# A minibinder interface on prefoldin subunit 1

A phenylalanine on a β-strand is the most distinctive residue of this site on prefoldin subunit 1 from leotiomyceta. It lies near a tyrosine, beside helices that carry both hydrophobic and charged side chains.

Target sequence: MNQNTKVSPGPPNRLTTPSNTPTVSESPKLTRNPPKQLLQEIESRAIASQQQISLTKAHMTAKQRDIRMLQLTSKELSELPSETNVYEGCGKMFVNVPVDTVNKRLTRESGEAAAEITNLEKKLQYHETTNQKSRENLEQILKSGRA

Starting 78-residue binder: SDEELAQFFSADILEALLAFLEEQLEQGFSDVRIIPTPNGSLIVQVEPPSNPEEARKKIKAEIERVKRILKIVEEREQ

Predicted starting complex, target first:
């Protein structure tokens, strides 16, 4: 199988580039074929996906702490009589709020946090897959370019 | 621990809590329970004390704890 597959017919002759006009068409885009630029693009994707992995994990950890705090807060509030005076911090002041209003909000916030954890797990899987594919692409290009 | 709680609260809410606790100490008849929430919010329960002397001791102890946490938060902002 030694047909000359390393010769593309026509080095840049396919691109008739009378590059005397500042057009979007071919002159700047011709550089997209050099191996260095392709490697830089793939390395950039691997770096970006790794940053997203780290950010997503940090968000998940923070959200998991929020859920634990919401559960503790709800447990403590459920032990109170229904007409107990409760104040909630708002900026620089505390305001009187009904216990039922706080409980409803905490229940809603717990559901939203659980849904966000599920979404963050999906994002994490996506970014891990993207990172792995970028690393595999890089390895293949380096193997192809070693000749 | 005070350092872990310092991660949840801003100086503003801690100053507000300190003012609230000092007001309760001046009134001299509150039993105060502080319940943290996510995002640095606080819930404060206030009820009549069954033992006023113990309630005053608890409020004084909470004031000192809040002052320690506020110092940690302020040192981070430097």
């Amino acid at each position: 199988m030694n047909q000359n597959t390393k010769v593309s017919p026509g080095p840049p002759n396919r691109l008739t580039t009378p590059s005397n006009t500042p057009t979007v068409s071919e002159s700047p885009k011709l550089t997209r074929n050099p191996p260095k630029q392709l490697l830089q693009e793939i390395e950039s994707r691997a770096i970006a996906s790794q940053q997203q992995i780290s950010l997503t994990k940090a968000h998940m950890t923070a959200k998991q702490r929020d859920i634990r705090m919401l559960q503790l807060t709800s447990k403590e509030l459920s032990e109170l009589p229904s007409e107990t005076n409760v104040y909630e911090g708002c900026g620089k002041m505390f305001v009187n709020v009904p216990v039922d209003t706080v409980n409803k909000r905490l229940t809603r916030e717990s559901g939203e946090a659980a849904a966000e954890i599920t979404n963050l797990e999906k994002k994490l899987q996506y970014h891990e897959t993207t990172n792995q594919k970028s690393r595999e692409n890089l390895e293949q290009i380096l193997k192809s370019g070693r000749a | 621990s005070d350092e872990e709680l310092a991660q949840f609260f801003s100086a503003d809410i801690l100053e507000a809590l300190l003012a609230f606790l000092e007001e309760q100490l001046e009134q001299g008849f509150s039993d105060v329970r502080i319940i943290p929430t996510p995002n640095g919010s606080l819930i404060v329960q206030v009820e009549p004390p069954s033992n006023p002397e113990e309630a005053r001791k608890k409020i004084k102890a909470e004031i000192e704890r809040v002052k320690r946490i506020l110092k940690i938060v302020e040192e981070r902002e430097q």

All structures and outcomes here are computed predictions, and none is a measurement. Each mutant is made from the best design so far, called the parent, and compared with it. All swaps are in the binder. The binder residues discussed are numbered below 50, and the target residues above 60.

## The binder's strands

T37→D, in the first strand, leaves computed binding about the same. Neither the starting design nor the mutant can be placed reliably on the target, so the added negative charge has no contacts to interpret. The starting design remains the parent.

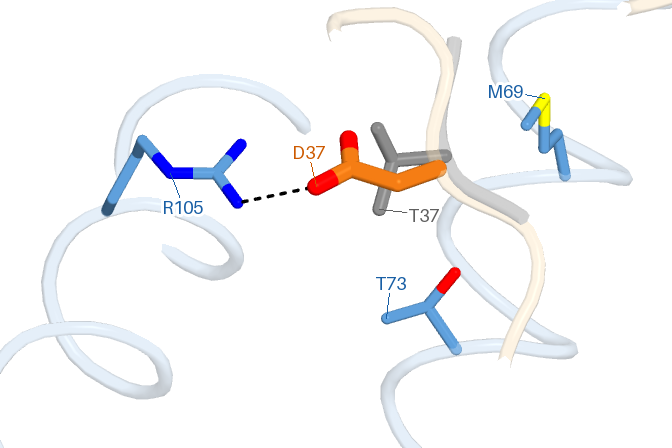
T37→D with target M69, T73 and R105, showing the old side chain in gray, the new one in orange and the target's residues in blue. In every panel, a dashed line is a polar contact in that particular model; some don't hold up in repeat predictions, and the text doesn't count them.

Q45→I, in the second strand, is predicted to bind far better. The binder now takes a defined position, with I45 against target L77 and L80. A branched hydrocarbon probably suits these leucines better than a polar amide does. This mutant becomes the parent.

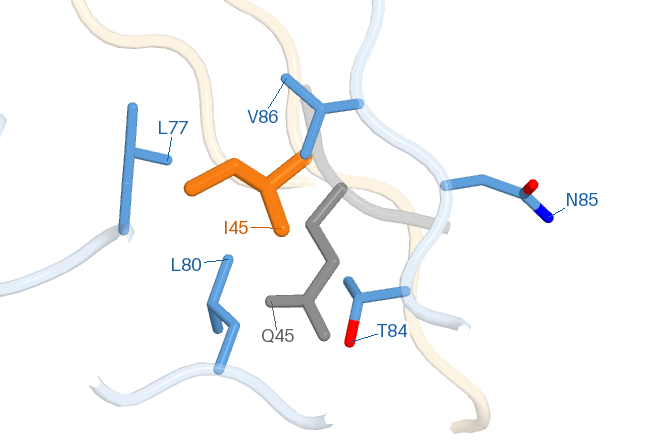
Q45→I with target L77, L80, T84, N85 and V86.

## Around the target's aromatic rings

L17→Y + V46→L, in the second helix and second strand respectively, sends computed binding sharply down. Position 17 still touches target F94. L46 keeps valine's backbone hydrogen bond to N85 and contact with Y87, and adds packing against N85. Binder I35 gains target E76 while I43 loses V102, suggesting that the larger side chains shift the fit.

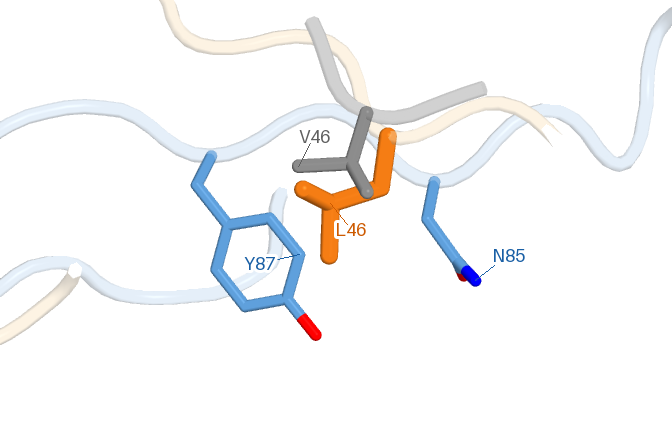
V46→L with target N85 and Y87.

S41→L + V44→I, both in the second strand, is far inferior by the score. Position 41 stays peripheral, grazing target E88 and G89 instead of E88 and R105. I44 retains the backbone hydrogen bond to Y87 and the contact with F94. Binder I43 again loses V102, but these small changes do not readily explain so large a drop.

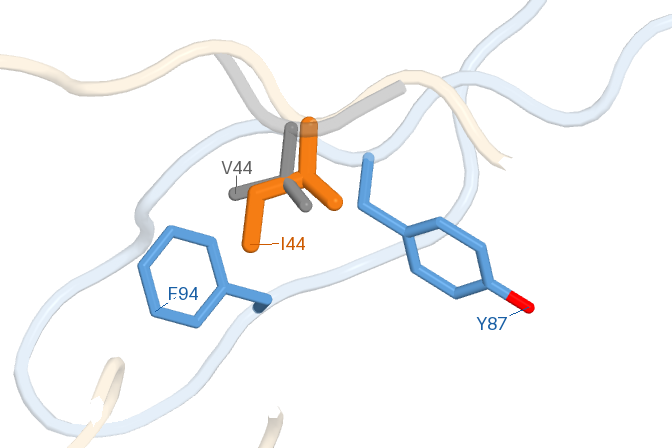
V44→I with target Y87 and F94.

F20→I, in the second helix, is expected to reduce affinity greatly. Phenylalanine spans target Y87 and F94, whereas isoleucine reaches only F94, and binder A16 also loses K92. The ring's breadth appears to matter beyond its hydrophobic character.

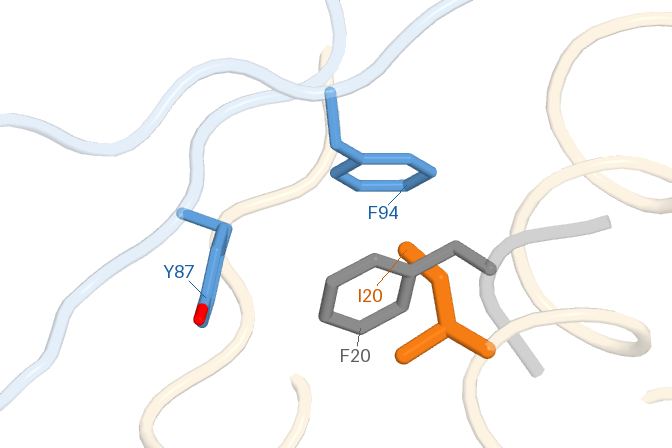
F20→I with target Y87 and F94.

L17→F + R33→Q is much less likely to bind, by the model. In the parent, L17 rests on target F94 and first-strand R33 forms a salt bridge with E76, but the mutant has no reliable placement. Added bulk, lost charge or both could be responsible.

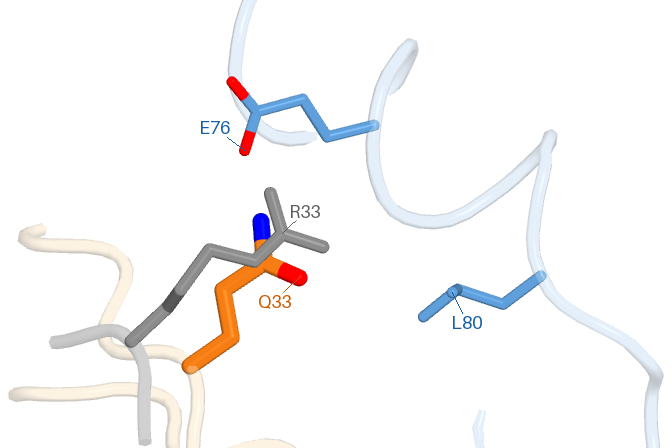
R33→Q with target E76 and L80.

I13→H + L17→Y is predicted to bind far worse. Both original side chains reach from the second helix to target F94, and the mutant finds no settled position. More polar, rigid rings may fit poorly where aliphatic groups meet the phenylalanine.

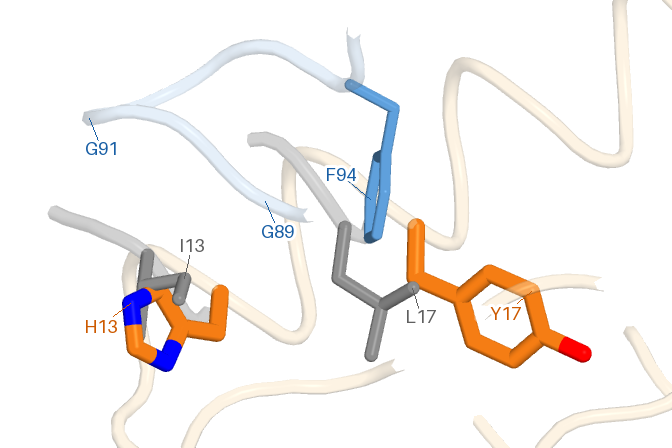
I13→H + L17→Y with target G89, G91 and F94.

## The target's turn and flanking helices

With D12→E + S41→Q, computed binding goes up. In the second helix, the longer E12 keeps the contact with target K92 and also reaches G91. Q41 brushes G89, where serine brushed E88 and R105. Hydrogen bonds from binder N39 to E109 and between the backbones of L42 and G89 disappear, so the contacts explain the gain only in part. Both swaps are carried forward.

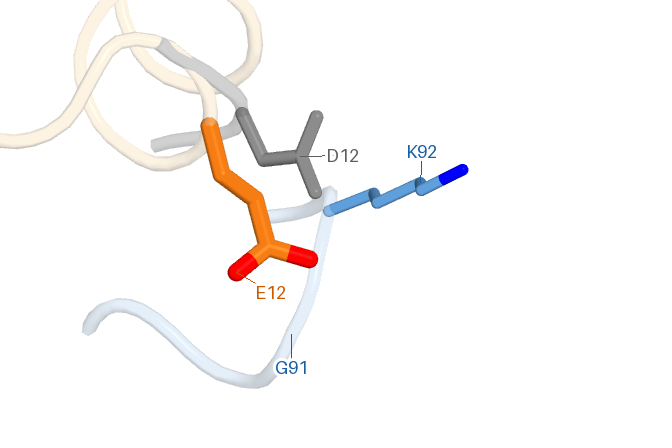
D12→E with target G91 and K92.

A16→L + V44→A is expected to weaken affinity greatly. In the second helix, A16 nestles against target K92, M93 and F94, while leucine misses M93. A44 keeps valine's backbone bond and F94 contact. Elsewhere, binder F8 gains R65, P36 gains M69 and L42 regains its bond to G89, but E12 loses G91 and I43 loses V102 and L106. Redistributing bulk around F94 seems to reseat the binder.

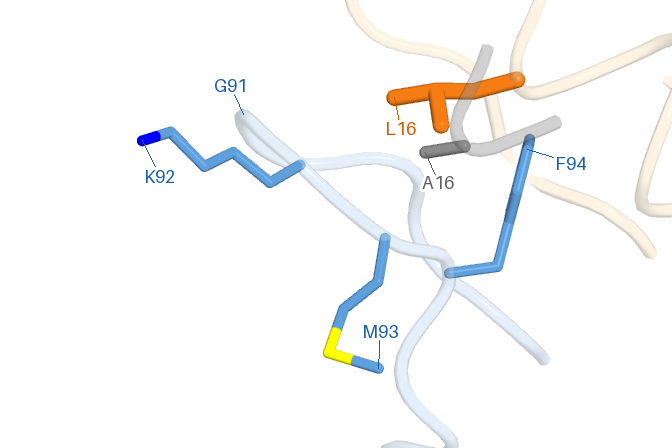
A16→L with target G91, K92, M93 and F94.

P38→T, in the first strand, lowers computed binding. Proline lies against target D66, M69 and L70. Threonine misses M69, and binder I43 loses V102. The compact, nonpolar proline ring probably fits this helical surface better.

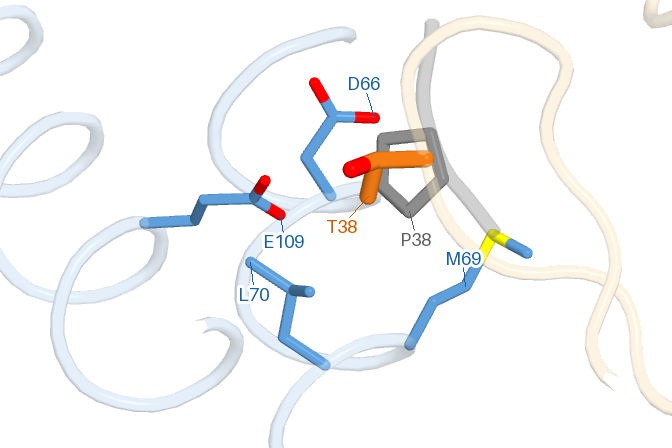
P38→T with target D66, M69, L70 and E109.

Q41→A is, by the model, much less likely to bind. Either residue only grazes target G89, so local contacts do not explain the result. Binder E12 loses G91, A16 loses M93 and I43 loses L106, although I35, P36 and L42 gain contacts. Glutamine may help position the wider interface.

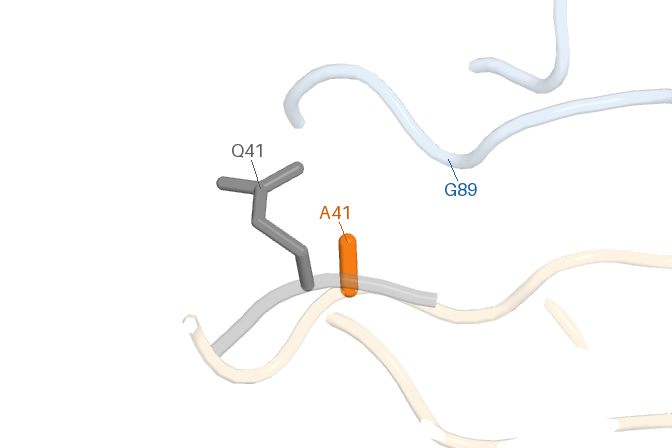
Q41→A with target G89.

E12→N + P38→L is inferior by the score. The shorter, neutral N12 loses target G91 and hardly reaches K92. L38 keeps D66 and L70 but, like threonine, misses M69, so hydrophobicity alone seems not to reproduce proline's fit. Binder I35 gains E76, while I43 loses V102 and L106.

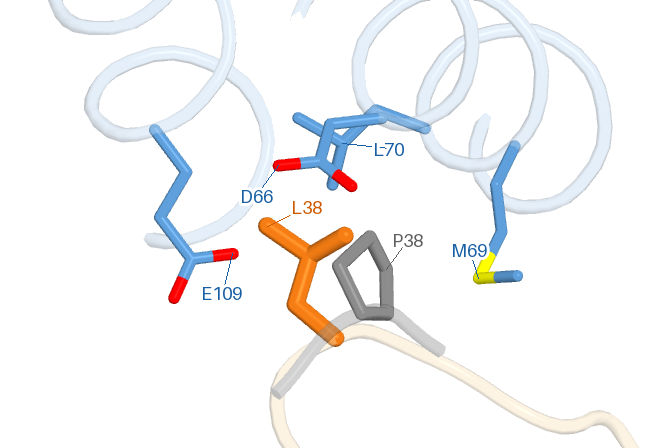
P38→L with target D66, M69, L70 and E109.

For E12→Q + F20→R, computed binding falls steeply. No dependable complex emerges. The swaps remove a negative charge beside target K92 and put a positive one where a ring covered Y87 and F94. The earlier F20→I result makes position 20 a plausible contributor, though the effects are not separated here.

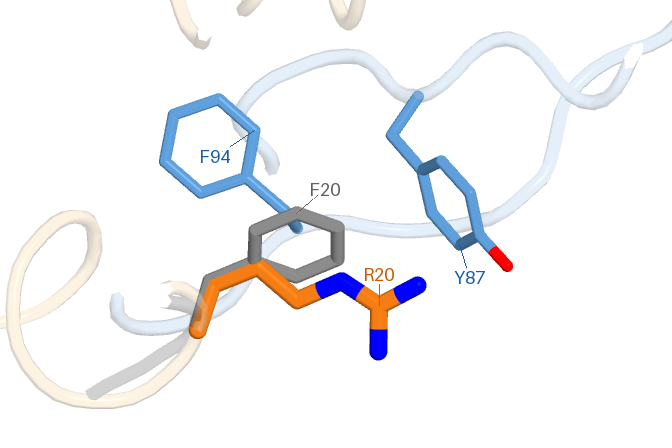
F20→R, laid onto the parent's pose, with target Y87 and F94.

L17→F + P38→V is predicted to bind much worse. F17 still meets target F94, but V38 lacks proline's contact with M69. Binder I43 trades V102 and L106 for L77, I35 gains E76 and E12 loses G91, which suggests a shift across the interface.

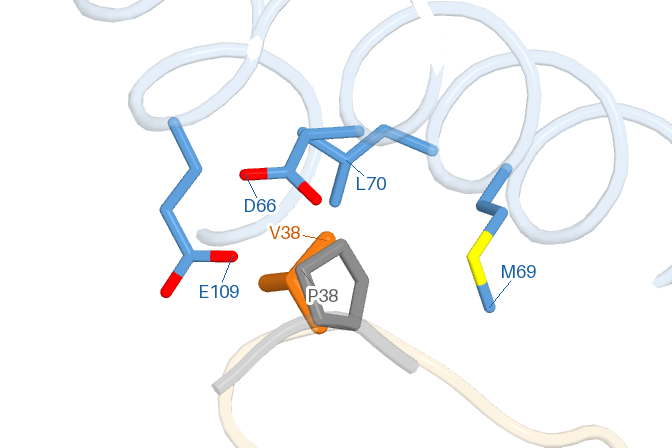
P38→V with target D66, M69, L70 and E109.

A16→N + R33→I makes binding far less likely, by the model. The mutant has no trustworthy placement. Asparagine brings a larger, polar group to alanine's place against target K92, M93 and F94, and isoleucine cannot form the salt bridge to E76. Either could unsettle the complex.

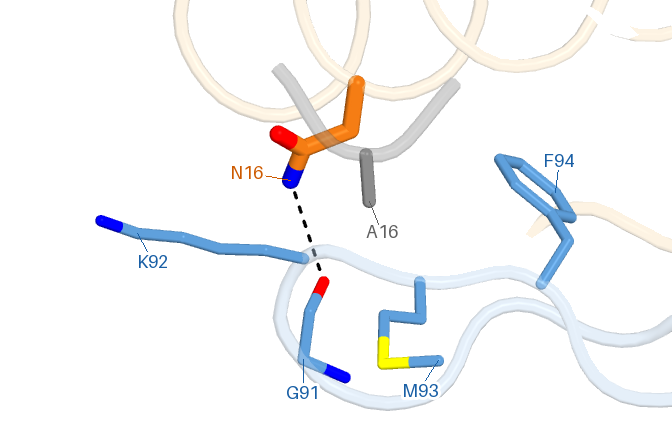
A16→N with target G91, K92, M93 and F94.

A16→Y + P38→R is far inferior to the parent by the score. Y16 keeps target K92 but loses M93 and F94, perhaps for lack of room. R38 gains a salt bridge to E109, yet loses M69 and approaches the like-charged K63. Binder E12 also loses G91, and I43 loses V102 and L106.

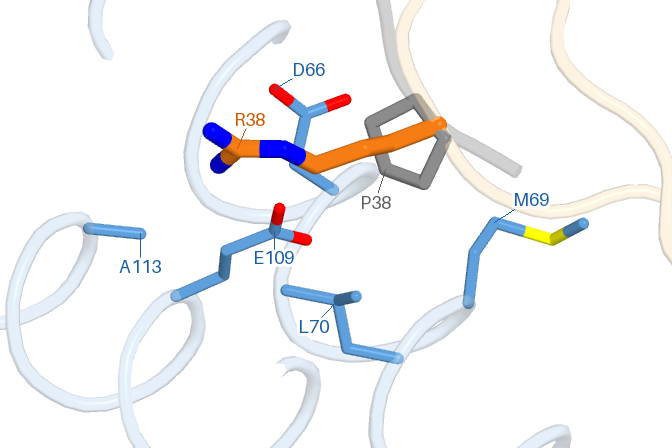
P38→R with target D66, M69, L70, E109 and A113.

## The strand faces and polar rim

Q27→E + I45→E is expected to reduce affinity sharply. Q27, in the second helix, has no consistent target contact, whereas I45 lies against L77 and L80. The mutant cannot be placed reliably, plausibly because burying a carboxylate against leucines is costly, although a role for E27 is not excluded.

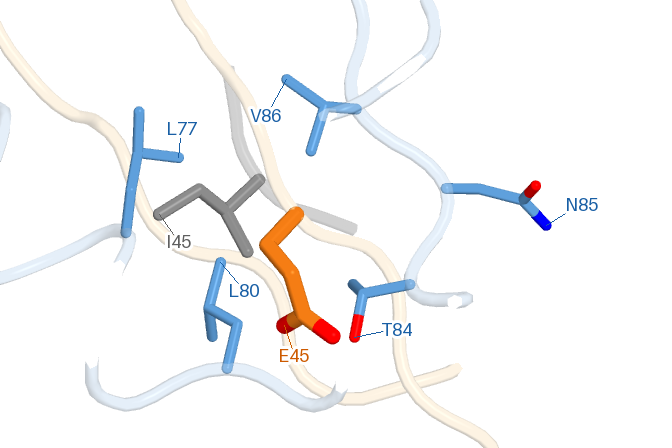
I45→E with target L77, L80, T84, N85 and V86.

With E12→N + R33→Y, computed binding goes far down. N12 again loses target G91 and only skims K92. Y33 gives up the E76 salt bridge without finding a steady partner. The loss of complementary charges at both positions is a likely explanation.

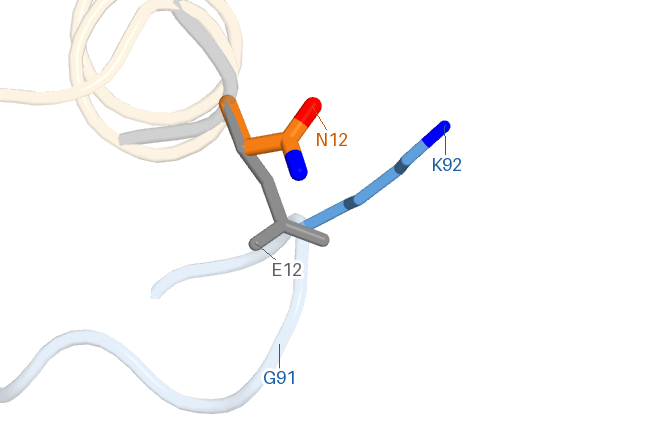
E12→N with target G91 and K92.

L42→I + E47→Q, both in the second strand, is expected to enhance affinity. I42 keeps the contact with target F94, and neutral Q47 settles against T84, where glutamate only brushed L80 and T84. Binder Q41 now lies against E88 and G89 and hydrogen-bonds to the G89 backbone. This closer fit may explain the gain, which cannot be assigned to either swap alone. Both are kept.

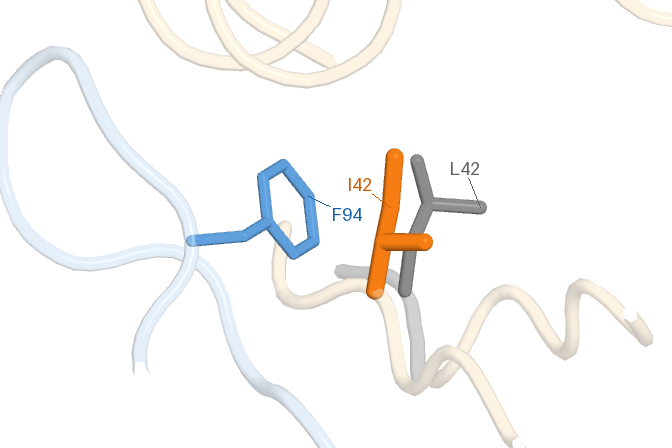
L42→I with target F94.

## The whole interface

The best design overall carries D12→E + S41→Q + L42→I + Q45→I + E47→Q. It is predicted to bind far better than the starting design, and its interface is modelled with confidence.

Final sequence: SDEELAQFFSAEILEALLAFLEEQLEQGFSDVRIIPTPNGQIIVIVQPPSNPEEARKKIKAEIERVKRILKIVEEREQ

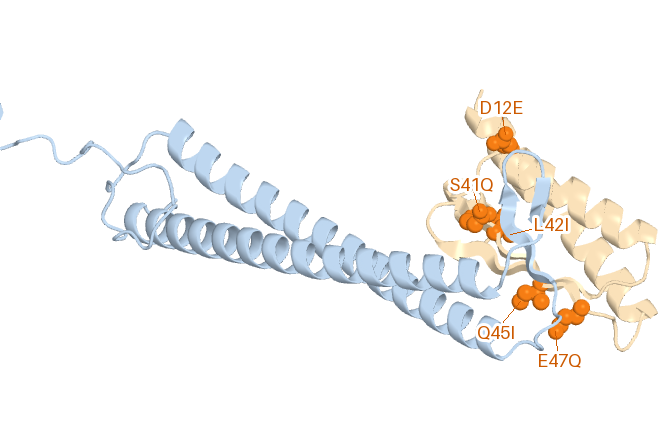
The final complex, with the target in pale blue, the binder in pale orange and the side chains that differ from the start as orange spheres.

The predictions favor a binder strand that pairs with the target's strand, through backbone hydrogen bonds from V44 to Y87 and from V46 to N85. This pairing persists in several poorer mutants, so side-chain fit appears essential too. The clearest preference is for a hydrophobic isoleucine at binder position 45, against target L77 and L80. Nearby, binder I43 meets L77, E88, V102 and L106, and I35 meets T73.

Around target F94, the predictions favor aliphatic side chains at binder positions 13, 17, 42 and 44, a small alanine at 16, and a phenylalanine at 20 that also reaches Y87. They prefer proline at 38, against D66, M69 and L70, and glutamine over alanine at 41, beside G89. With support only from paired swaps, they also favor glutamate at 12 near K92, arginine at 33 opposite E76, and glutamine at 47 against T84.

The changes to avoid, by the same predictions, are a polar or charged residue at 45, loss of the ring at 20, replacement of P38 and shortening of Q41 to alanine. Paired swaps further caution against rings at 13 or 17, larger residues at 16, and removal of the charge at 12 or 33.